# Side-chain substitutions in a minibinder for a Corynebacterium SseB domain protein

The surface this binder covers has three parts: a greasy N-terminal helix, proline-containing loops with exposed backbone groups, and a patch of strands with basic residues nearby. It belongs to the SseB protein N-terminal domain-containing protein from Corynebacterium.

Target sequence: MGILDSLRNLLGADAVPRLVDYPEELAMTEVDALEVHTAHITPDTKEILVIITLDPRAFRLAKSTTEPLRMTCGKNRPVTWIPVRKEALPALDPTLGWIIPLSPATREELSALDDDTAEVELKSVNVGLVVTEVVI

Starting binder, 93 residues: SLLNKVIAVLNFFIQMGLYSIAIGFAEEFVKENPQYDIELYANIQAIKGKKDADFSKKEIKLLFDAFLKKYKKNLGKNAKKFKKIFDKVLKQQ

Modelled complex:
């Protein structure tokens, strides 16, 4: 793509640039627990593991979604699960919060999990899931 | 918030295929904003190894200057700070 085409695309857009295109209407659900933490995979590298603590219903929804799905929990940063064709790593978006790409490999990892899974590492996406019961 | 604004700048670089600039910008920004190290690293980790679009330094400067002009209201005072970081990173390329 040449410089003139890039300038035309930039000047035509009215919104802040996003990492991904998504439909104007995005499936959304409020869940009972949703927190994201990050950790370095090793002390000497900058590679990270994105660790998502979520309630069991949120976990089941993430396992089963076939469409982009934005999860929210109060004022916590959102998590958006997006089906993708190729493996990719999570990234932070100003609008969507943490974007978790769901490649076929990641979907296969998720589909192999029991609904009562407490902890898992999704190696295809460097995401850890911690499923926590919410007690009222 | 400041984090959302710097992420928007990184998204612009990524959208333009300016992956080396995005990485350098994030690294330079973190020097003065170490509290955001992990969040910004997540975004540059996702683009490691990707091949940059074939733009000259003059073209890259034109693209970023156009971005800053278009989004000046959104970025506010940060536009000037981001320009300084960008200029330093571009020089290092």
């Amino acid at each position: 793509m040449g410089i003139l085409d890039s300038l035309r695309n930039l000047l035509g857009a009215d919104a802040v640039p996003r990492l991904v295109d998504y439909p104007e209407e995005l499936a959304m659900t409020e869940v009972d627990a949703l927190e994201v933490h990050t950790a370095h995979i090793t002390p000497d590298t900058k590679e990270i593991l994105v660790i998502i603590t979520l309630d069991p219903r949120a976990f089941r929804l993430a396992k089963s979604t076939t469409e982009p799905l934005r999860m929210t929990c109060g004022k916590n940063r959102p998590v958006t699960w997006i089906p993708v064709r190729k493996e990719a790593l999570p990234a932070l978006d100003p609008t969507l919060g943490w974007i978790i790409p769901l490649s076929p490999a990641t979907r296969e990892e998720l589909s192999a999990l029991d609904d009562d899974t407490a902890e898992v590492e999704l190696k295809s996406v460097n995401v850890g899931l911690v499923v926590t019961e919410v007690v009222i | 918030s400041l984090l959302n604004k710097v992420i928007a700048v990184l998204n612009f670089f990524i959208q333009m295929g300016l992956y080396s600039i995005a990485i350098g910008f994030a690294e330079e920004f973190v020097k003065e904003n170490p509290q955001y190290d992990i969040e910004l690293y997540a975004n540059i980790q996702a683009i490691k190894g990707k091949k940059d679009a074939d733009f000259s330094k003059k073209e890259i400067k034109l693209l970023f200057d156009a971005f800053l002009k278009k989004y000046k209201k959104n970025l506010g005072k940060n536009a000037k700070k981001f320009k300084k970081i960008f200029d330093k990173v571009l020089k290092q390329q």

The binder's first helix lies against the target loops around Pro17 and Pro94. Its third helix covers target Ile48, Leu92 and Trp98, and its fourth runs along the target's N-terminal helix. All structures and binding outcomes here come from computation, and none is measured. Each candidate is made from, and compared with, the current lead, initially the starting design.

## Asparagine 11 to tyrosine, glutamate 59 to aspartate, leucine 62 to lysine

Together these substitutions reduce predicted binding. In the lead, binder Asn11 hydrogen-bonds to the backbone of target Pro17, while binder Glu59 rests on target Ile3 and binder Leu62 grazes target Leu7. The candidate cannot be placed reliably, and no single change can be blamed.

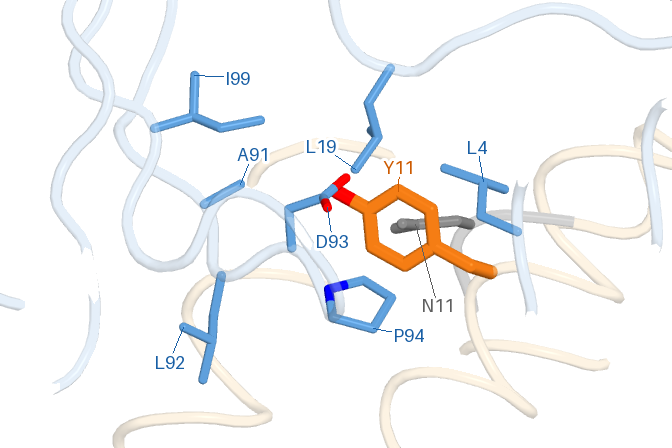
Asparagine 11 to tyrosine near target Leu19, Asp93 and Pro94, with the old side chain gray, the new one orange and target residues blue. Each close-up shows one of several predicted models, with close polar atoms joined by dashes; a bond that most other predictions lack is treated as absent in the text.

## Phenylalanine 55 to methionine

Methionine is predicted to be tolerated, and the lead stays as it is. The binder's loop phenylalanine lies against target Gly2 and Ile3, whereas methionine only brushes target Met1 and Ser6. A new contact between binder Met16 and target Ser6 may compensate.

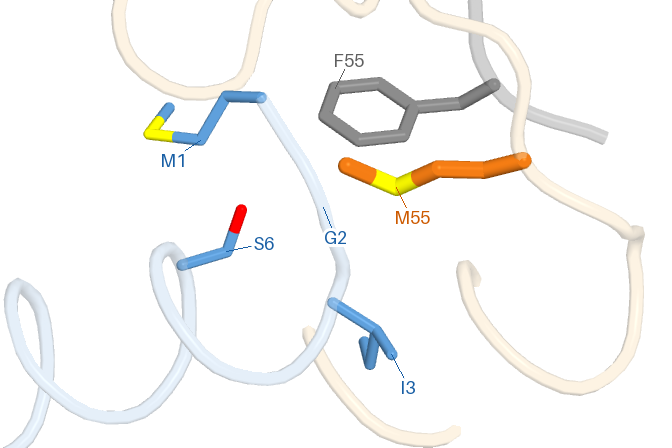
Phenylalanine 55 to methionine, beside target Met1, Gly2, Ile3 and Ser6.

## Asparagine 4 to glutamate

This candidate is a poorer predicted binder. Binder Asn4 hydrogen-bonds to target Arg77 and touches target Pro94. An acid might seem a natural partner for arginine, but the candidate has no dependable bound arrangement, so contacts cannot explain the result.

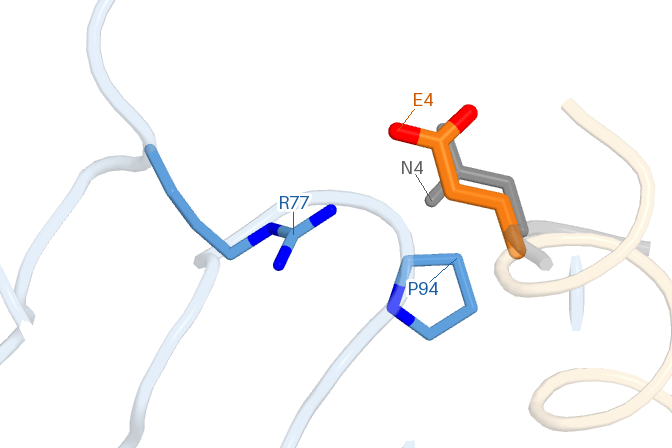
Asparagine 4 to glutamate, with target Arg77 and Pro94.

## Asparagine 11 to aspartate, alanine 42 to aspartate, lysine 70 to alanine

The calculation disfavors this combination and leaves its placement uncertain. In the lead, binder Asn11 and Lys70 donate hydrogen bonds to the target backbone, and binder Ala42 sits against target Ile48 and Trp98. Pressing a charge onto that hydrophobic pair is plausibly costly, though the effect is not isolated.

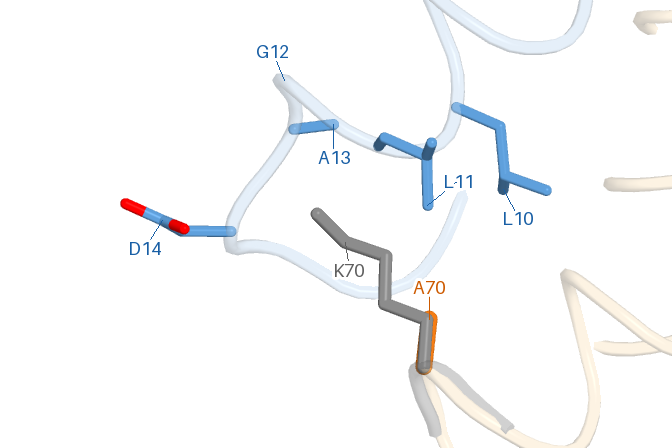
Lysine 70 to alanine, overlaid on the lead's pose beside target Leu10 through Asp14.

## Asparagine 11 to aspartate, alanine 42 to glycine, tyrosine 71 to alanine

These substitutions are predicted to be damaging, and no trustworthy complex emerges. The binder loses the amide facing target Pro17, the methyl facing target Ile48 and Trp98, and the ring covering target Ala15 through Pro17. Any of these losses could contribute.

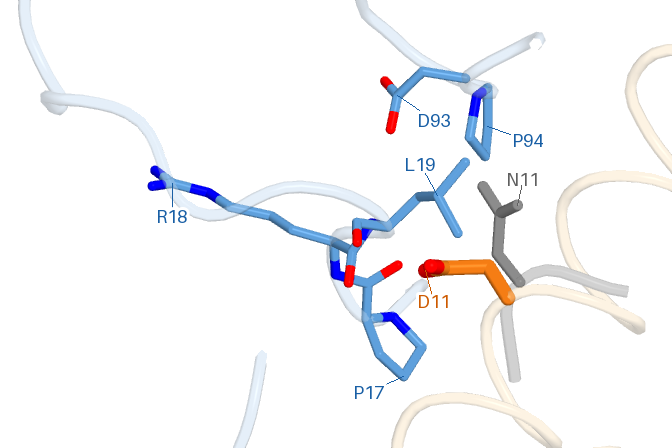
Asparagine 11 to aspartate, among target Pro17, Arg18, Leu19, Asp93 and Pro94.

## Glutamate 39 to isoleucine, asparagine 43 to leucine, lysine 70 to phenylalanine

This more hydrophobic candidate is expected to be a weaker binder. Binder Glu39 and Asn43 both contact target Leu92, and binder Asn43 and Lys70 hydrogen-bond to the target backbone. The replacement side chains cannot form such bonds, but without a reliable model that explanation is tentative.

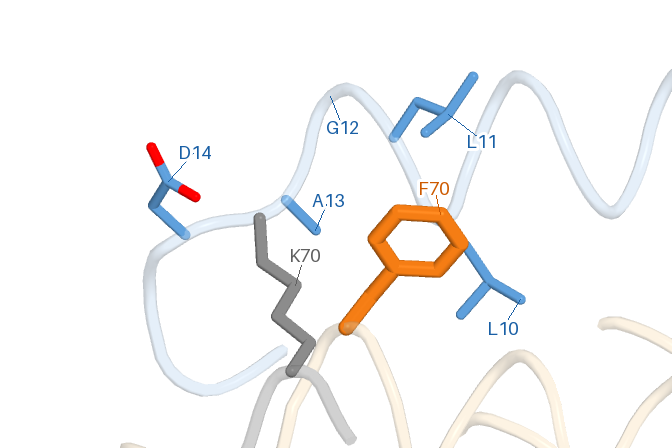
Lysine 70 to phenylalanine, near target Leu10 through Asp14.

## Lysine 70 to valine

With valine, predicted binding is essentially unchanged, and the lead keeps lysine. Binder Lys70 bonds to the backbone of target Leu10, Leu11 and Ala13, at the end of the target helix. Valine merely skims the two leucines, suggesting that those bonds bring little net benefit here.

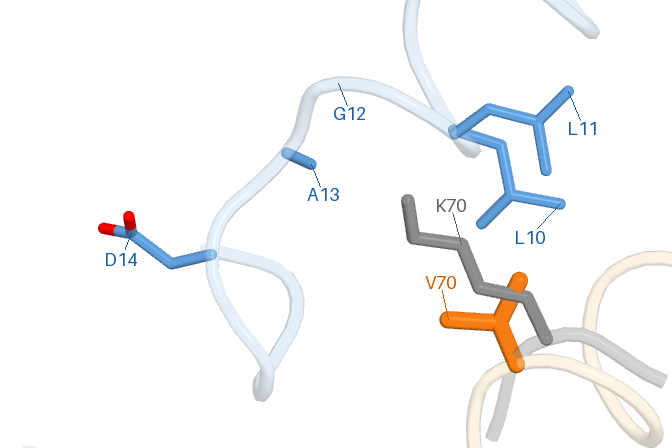
Lysine 70 to valine, near target Leu10 through Asp14.

## Isoleucine 7 to leucine

Leucine is predicted to be advantageous, and this candidate becomes the current lead. Isoleucine contacts target Leu92, Asp93 and Pro94; leucine keeps the first and last, and binder Asn11 gains a hydrogen bond to target Asp93. Binder Leu3 and Lys70 lose some packing. Leucine's shape and greater helix propensity may outweigh those losses.

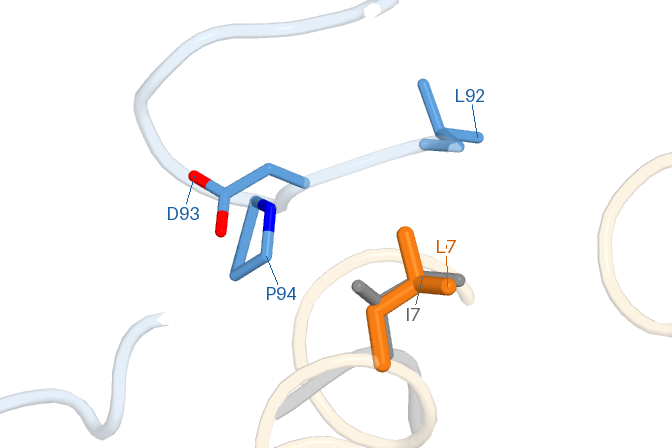
Isoleucine 7 to leucine, against target Leu92, Asp93 and Pro94.

## Isoleucine 38 to lysine

Predicted binding improves, so lysine is carried forward. It keeps isoleucine's contacts with target Thr38, His40 and Ile48 and adds target Ala39, probably because its long chain can stretch along the strand. Elsewhere, binder Leu3 regains target Leu92, while binder Tyr41 loses a bond to the backbone of target Lys46.

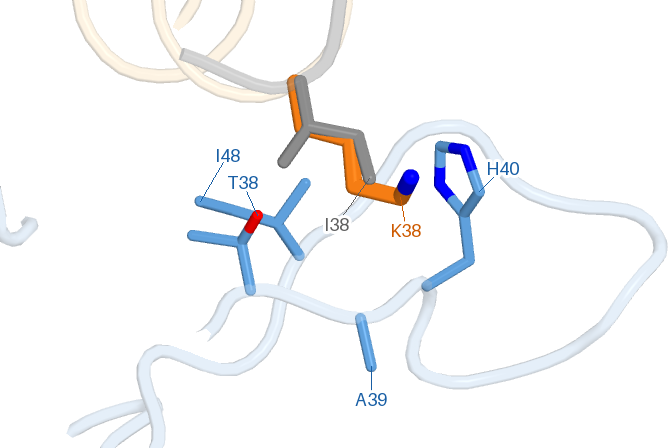
Isoleucine 38 to lysine, over target Thr38, Ala39, His40 and Ile48.

## Leucine 62 to tyrosine

Tyrosine is disfavored by the calculation. It settles against target Leu7, which leucine hardly reaches, but binder Ala42 loses contact with target Ile48 and binder Leu63 with target Ser6. The larger ring may gain its local contact by shifting the rest of the interface.

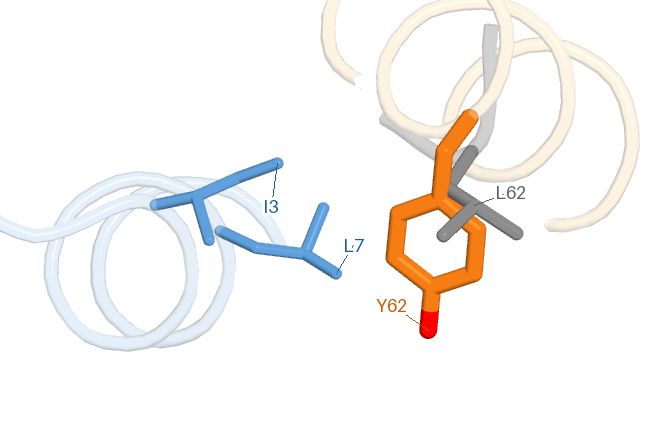
Leucine 62 to tyrosine, beside target Ile3 and Leu7.

## Asparagine 4 to proline

Proline makes a poorer predicted binder. The hydrogen bond to target Arg77 disappears, contact with target Pro94 becomes marginal, and binder Ala42 parts from target Ile48. Proline offers arginine no polar side chain, which likely contributes.

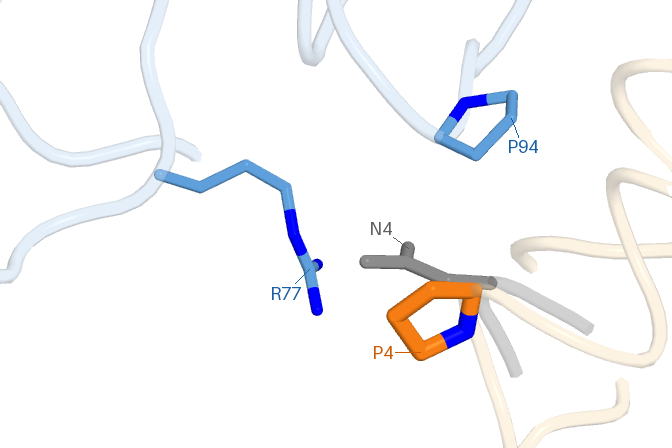
Asparagine 4 to proline, with target Arg77 and Pro94.

## Lysine 38 to valine

Predicted binding is reduced with valine. Like the earlier isoleucine, it touches target Thr38, His40 and Ile48 but misses target Ala39. Both comparisons suggest that reach serves this position better than compact hydrophobic bulk.

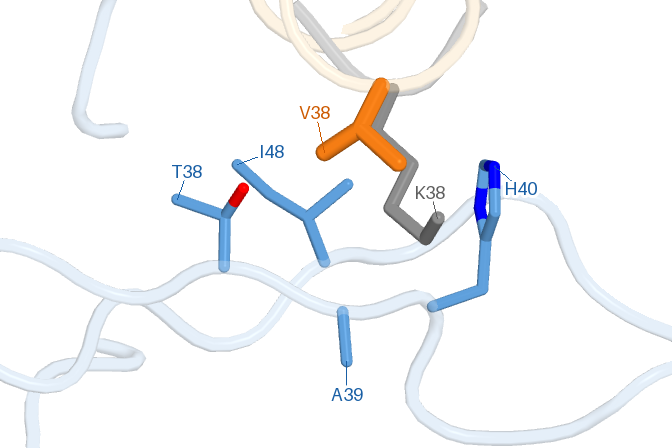
Lysine 38 to valine, over target Thr38, Ala39, His40 and Ile48.

## Alanine 42 to glutamate, lysine 70 to arginine, asparagine 74 to histidine

This candidate is expected to be a far weaker binder, and its position on the target is unresolved. Arginine preserves the charge of binder Lys70, and binder Asn74 scarcely meets target Val16. Suspicion therefore falls on glutamate crowding target Ile48 and Trp98, although it is not tested alone.

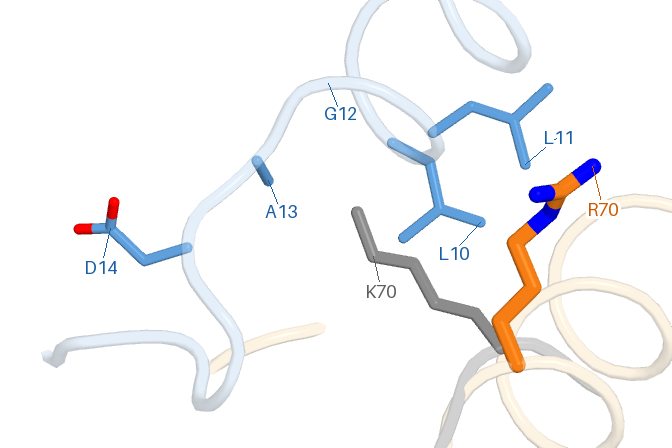
Lysine 70 to arginine, overlaid on the lead's pose beside target Leu10 through Asp14.

## Asparagine 4 to glutamate, in the current lead

Glutamate is again predicted to be damaging. This time the contacts can be read: it touches target Pro94 but loses asparagine's bond to target Arg77, and binder Ala42 leaves target Ile48. Opposite charges apparently need suitable geometry to pair.

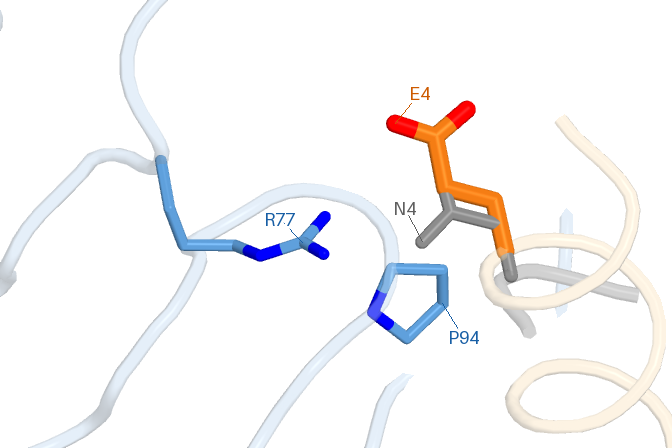
Asparagine 4 to glutamate, with target Arg77 and Pro94.

## Tyrosine 71 to glutamine

Glutamine leaves predicted binding about the same and is not adopted. Tyrosine bonds to the backbone of target Asp14 and Ala15 and lies on target Ala15 and Pro17. Glutamine retains only the bond to target Ala15, so the ring seems dispensable.

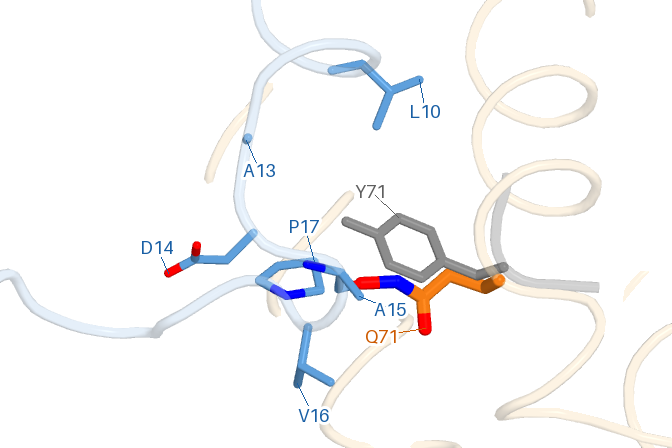
Tyrosine 71 to glutamine, near target Leu10 and Ala13 through Pro17.

## Asparagine 4 to aspartate, alanine 8 to isoleucine, aspartate 37 to glutamate

The calculation favors this set, and all three enter the lead. Binder Asp4 forms a salt bridge with target Arg77, which the longer glutamate does not. Binder Ile8 nestles against target Val16, Pro17 and Pro94, which alanine only grazes. Binder Glu37 hydrogen-bonds to target His40 and pairs with target Lys46, where aspartate has no steady contact. Each change is plausible, but the credit cannot be divided.

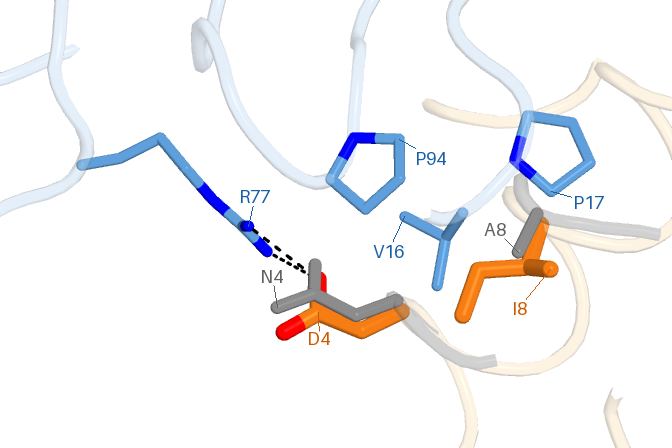
Alanine 8 to isoleucine and asparagine 4 to aspartate, with target Val16, Pro17, Arg77 and Pro94.

## Lysine 38 to tyrosine, asparagine 43 to aspartate, alanine 46 to methionine

The result is a poorer predicted binder. Tyrosine keeps lysine's contacts and bonds to target His40, but binder Glu37 loses its own bond there. Aspartate holds the backbone of target Leu92 while releasing target Ala91. Methionine reaches target Leu19 and Ala91, while binder Ile14 loses target Leu19 and binder Asp4 loses target Pro94. The new contacts may simply displace existing ones.

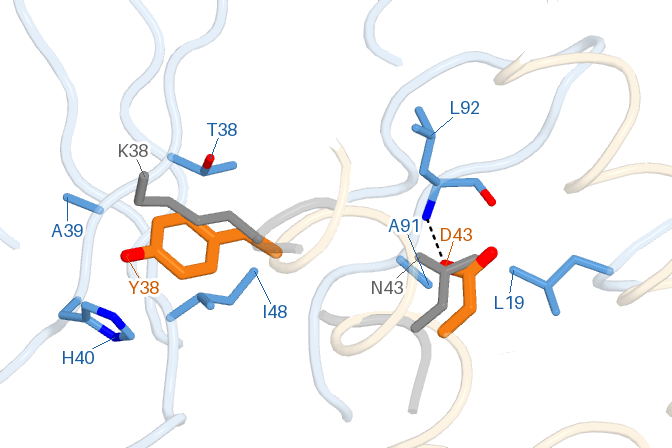
Lysine 38 to tyrosine and asparagine 43 to aspartate, near target His40, Ile48, Ala91 and Leu92.

## Asparagine 11 to alanine

The alanine candidate is expected to be a stronger binder and becomes the current lead. It gives up hydrogen bonds to target Pro17 and Asp93 and contact with target Leu19, and rests on target Pro17, Arg18 and Pro94. Some packing elsewhere also goes, so contacts alone do not explain the gain. Alanine may stabilize the helix and avoid the cost of burying an amide.

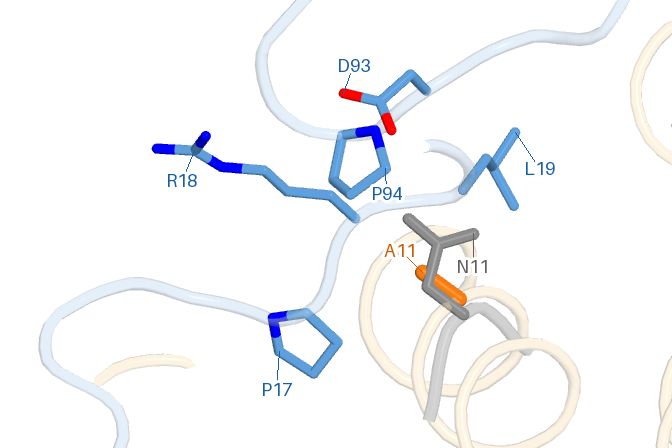
Asparagine 11 to alanine, among target Pro17, Arg18, Leu19, Asp93 and Pro94.

## Lysine 70 to phenylalanine

On its own, phenylalanine reduces predicted binding. It touches only target Leu11 and loses lysine's bonds to the backbone of target Leu11 and Ala13. Nearby contacts rearrange: binder Tyr71 gains target Leu10, for example, while binder Phe67 loses target Pro17. Since valine is tolerated in an earlier lead without those bonds, the ring's bulk is the likelier cause.

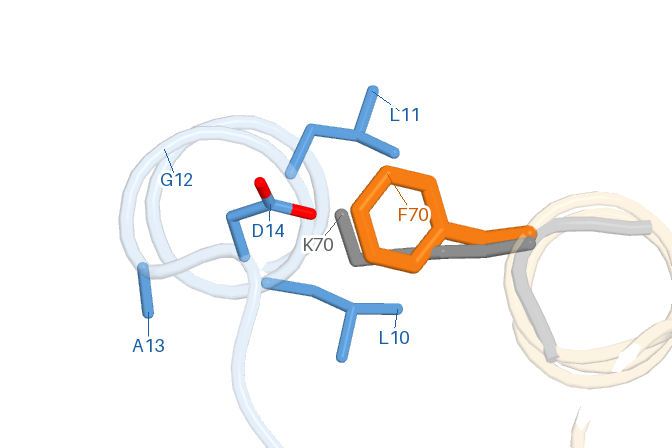
Lysine 70 to phenylalanine, near target Leu10 through Asp14.

## The resulting design and the target's preferences

The best candidate overall is the one that adds Ala11 to binder Asp4, Leu7, Ile8, Glu37 and Lys38. It is a far better predicted binder than the start, with a confidently modelled interface.

Final sequence: SLLDKVLIVLAFFIQMGLYSIAIGFAEEFVKENPQYEKELYANIQAIKGKKDADFSKKEIKLLFDAFLKKYKKNLGKNAKKFKKIFDKVLKQQ

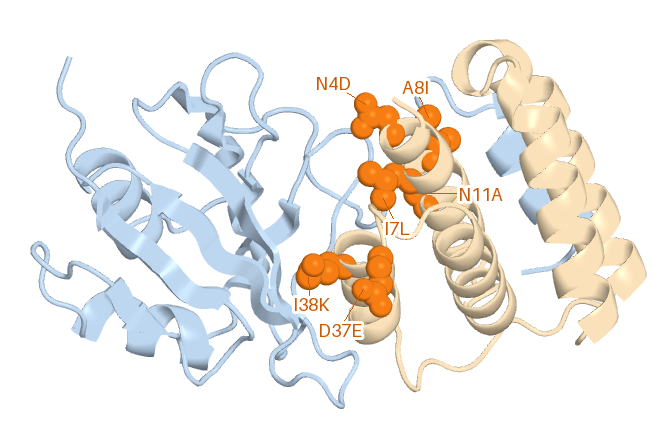
The final complex, with the target pale blue, the binder pale orange and the substituted side chains as orange spheres.

On the binder's first helix, the predictions favor nonpolar side chains against the target's proline-containing loops: leucine at 7, a small alanine at 11, and isoleucine at 8. That isoleucine is supported only as part of a set, with a short acid at 4 facing target Arg77 and a longer one at 37, on the third helix, facing target His40.

Along the strands, the predictions favor a long lysine at binder position 38. They also support keeping binder Ala42 against target Ile48 and Trp98, and binder Asn43 on the backbone of target Leu92, though neither is varied alone. On the fourth helix, binder Leu63 covers target Ile3 and Leu7, while binder positions 70 and 71 accept valine and glutamine respectively.

The calculations argue against glutamate or proline at binder position 4, valine at 38, aromatic bulk at 62 or 70 and, less certainly, an acid at 42. An added contact appears worthwhile only when it outweighs what it disturbs elsewhere.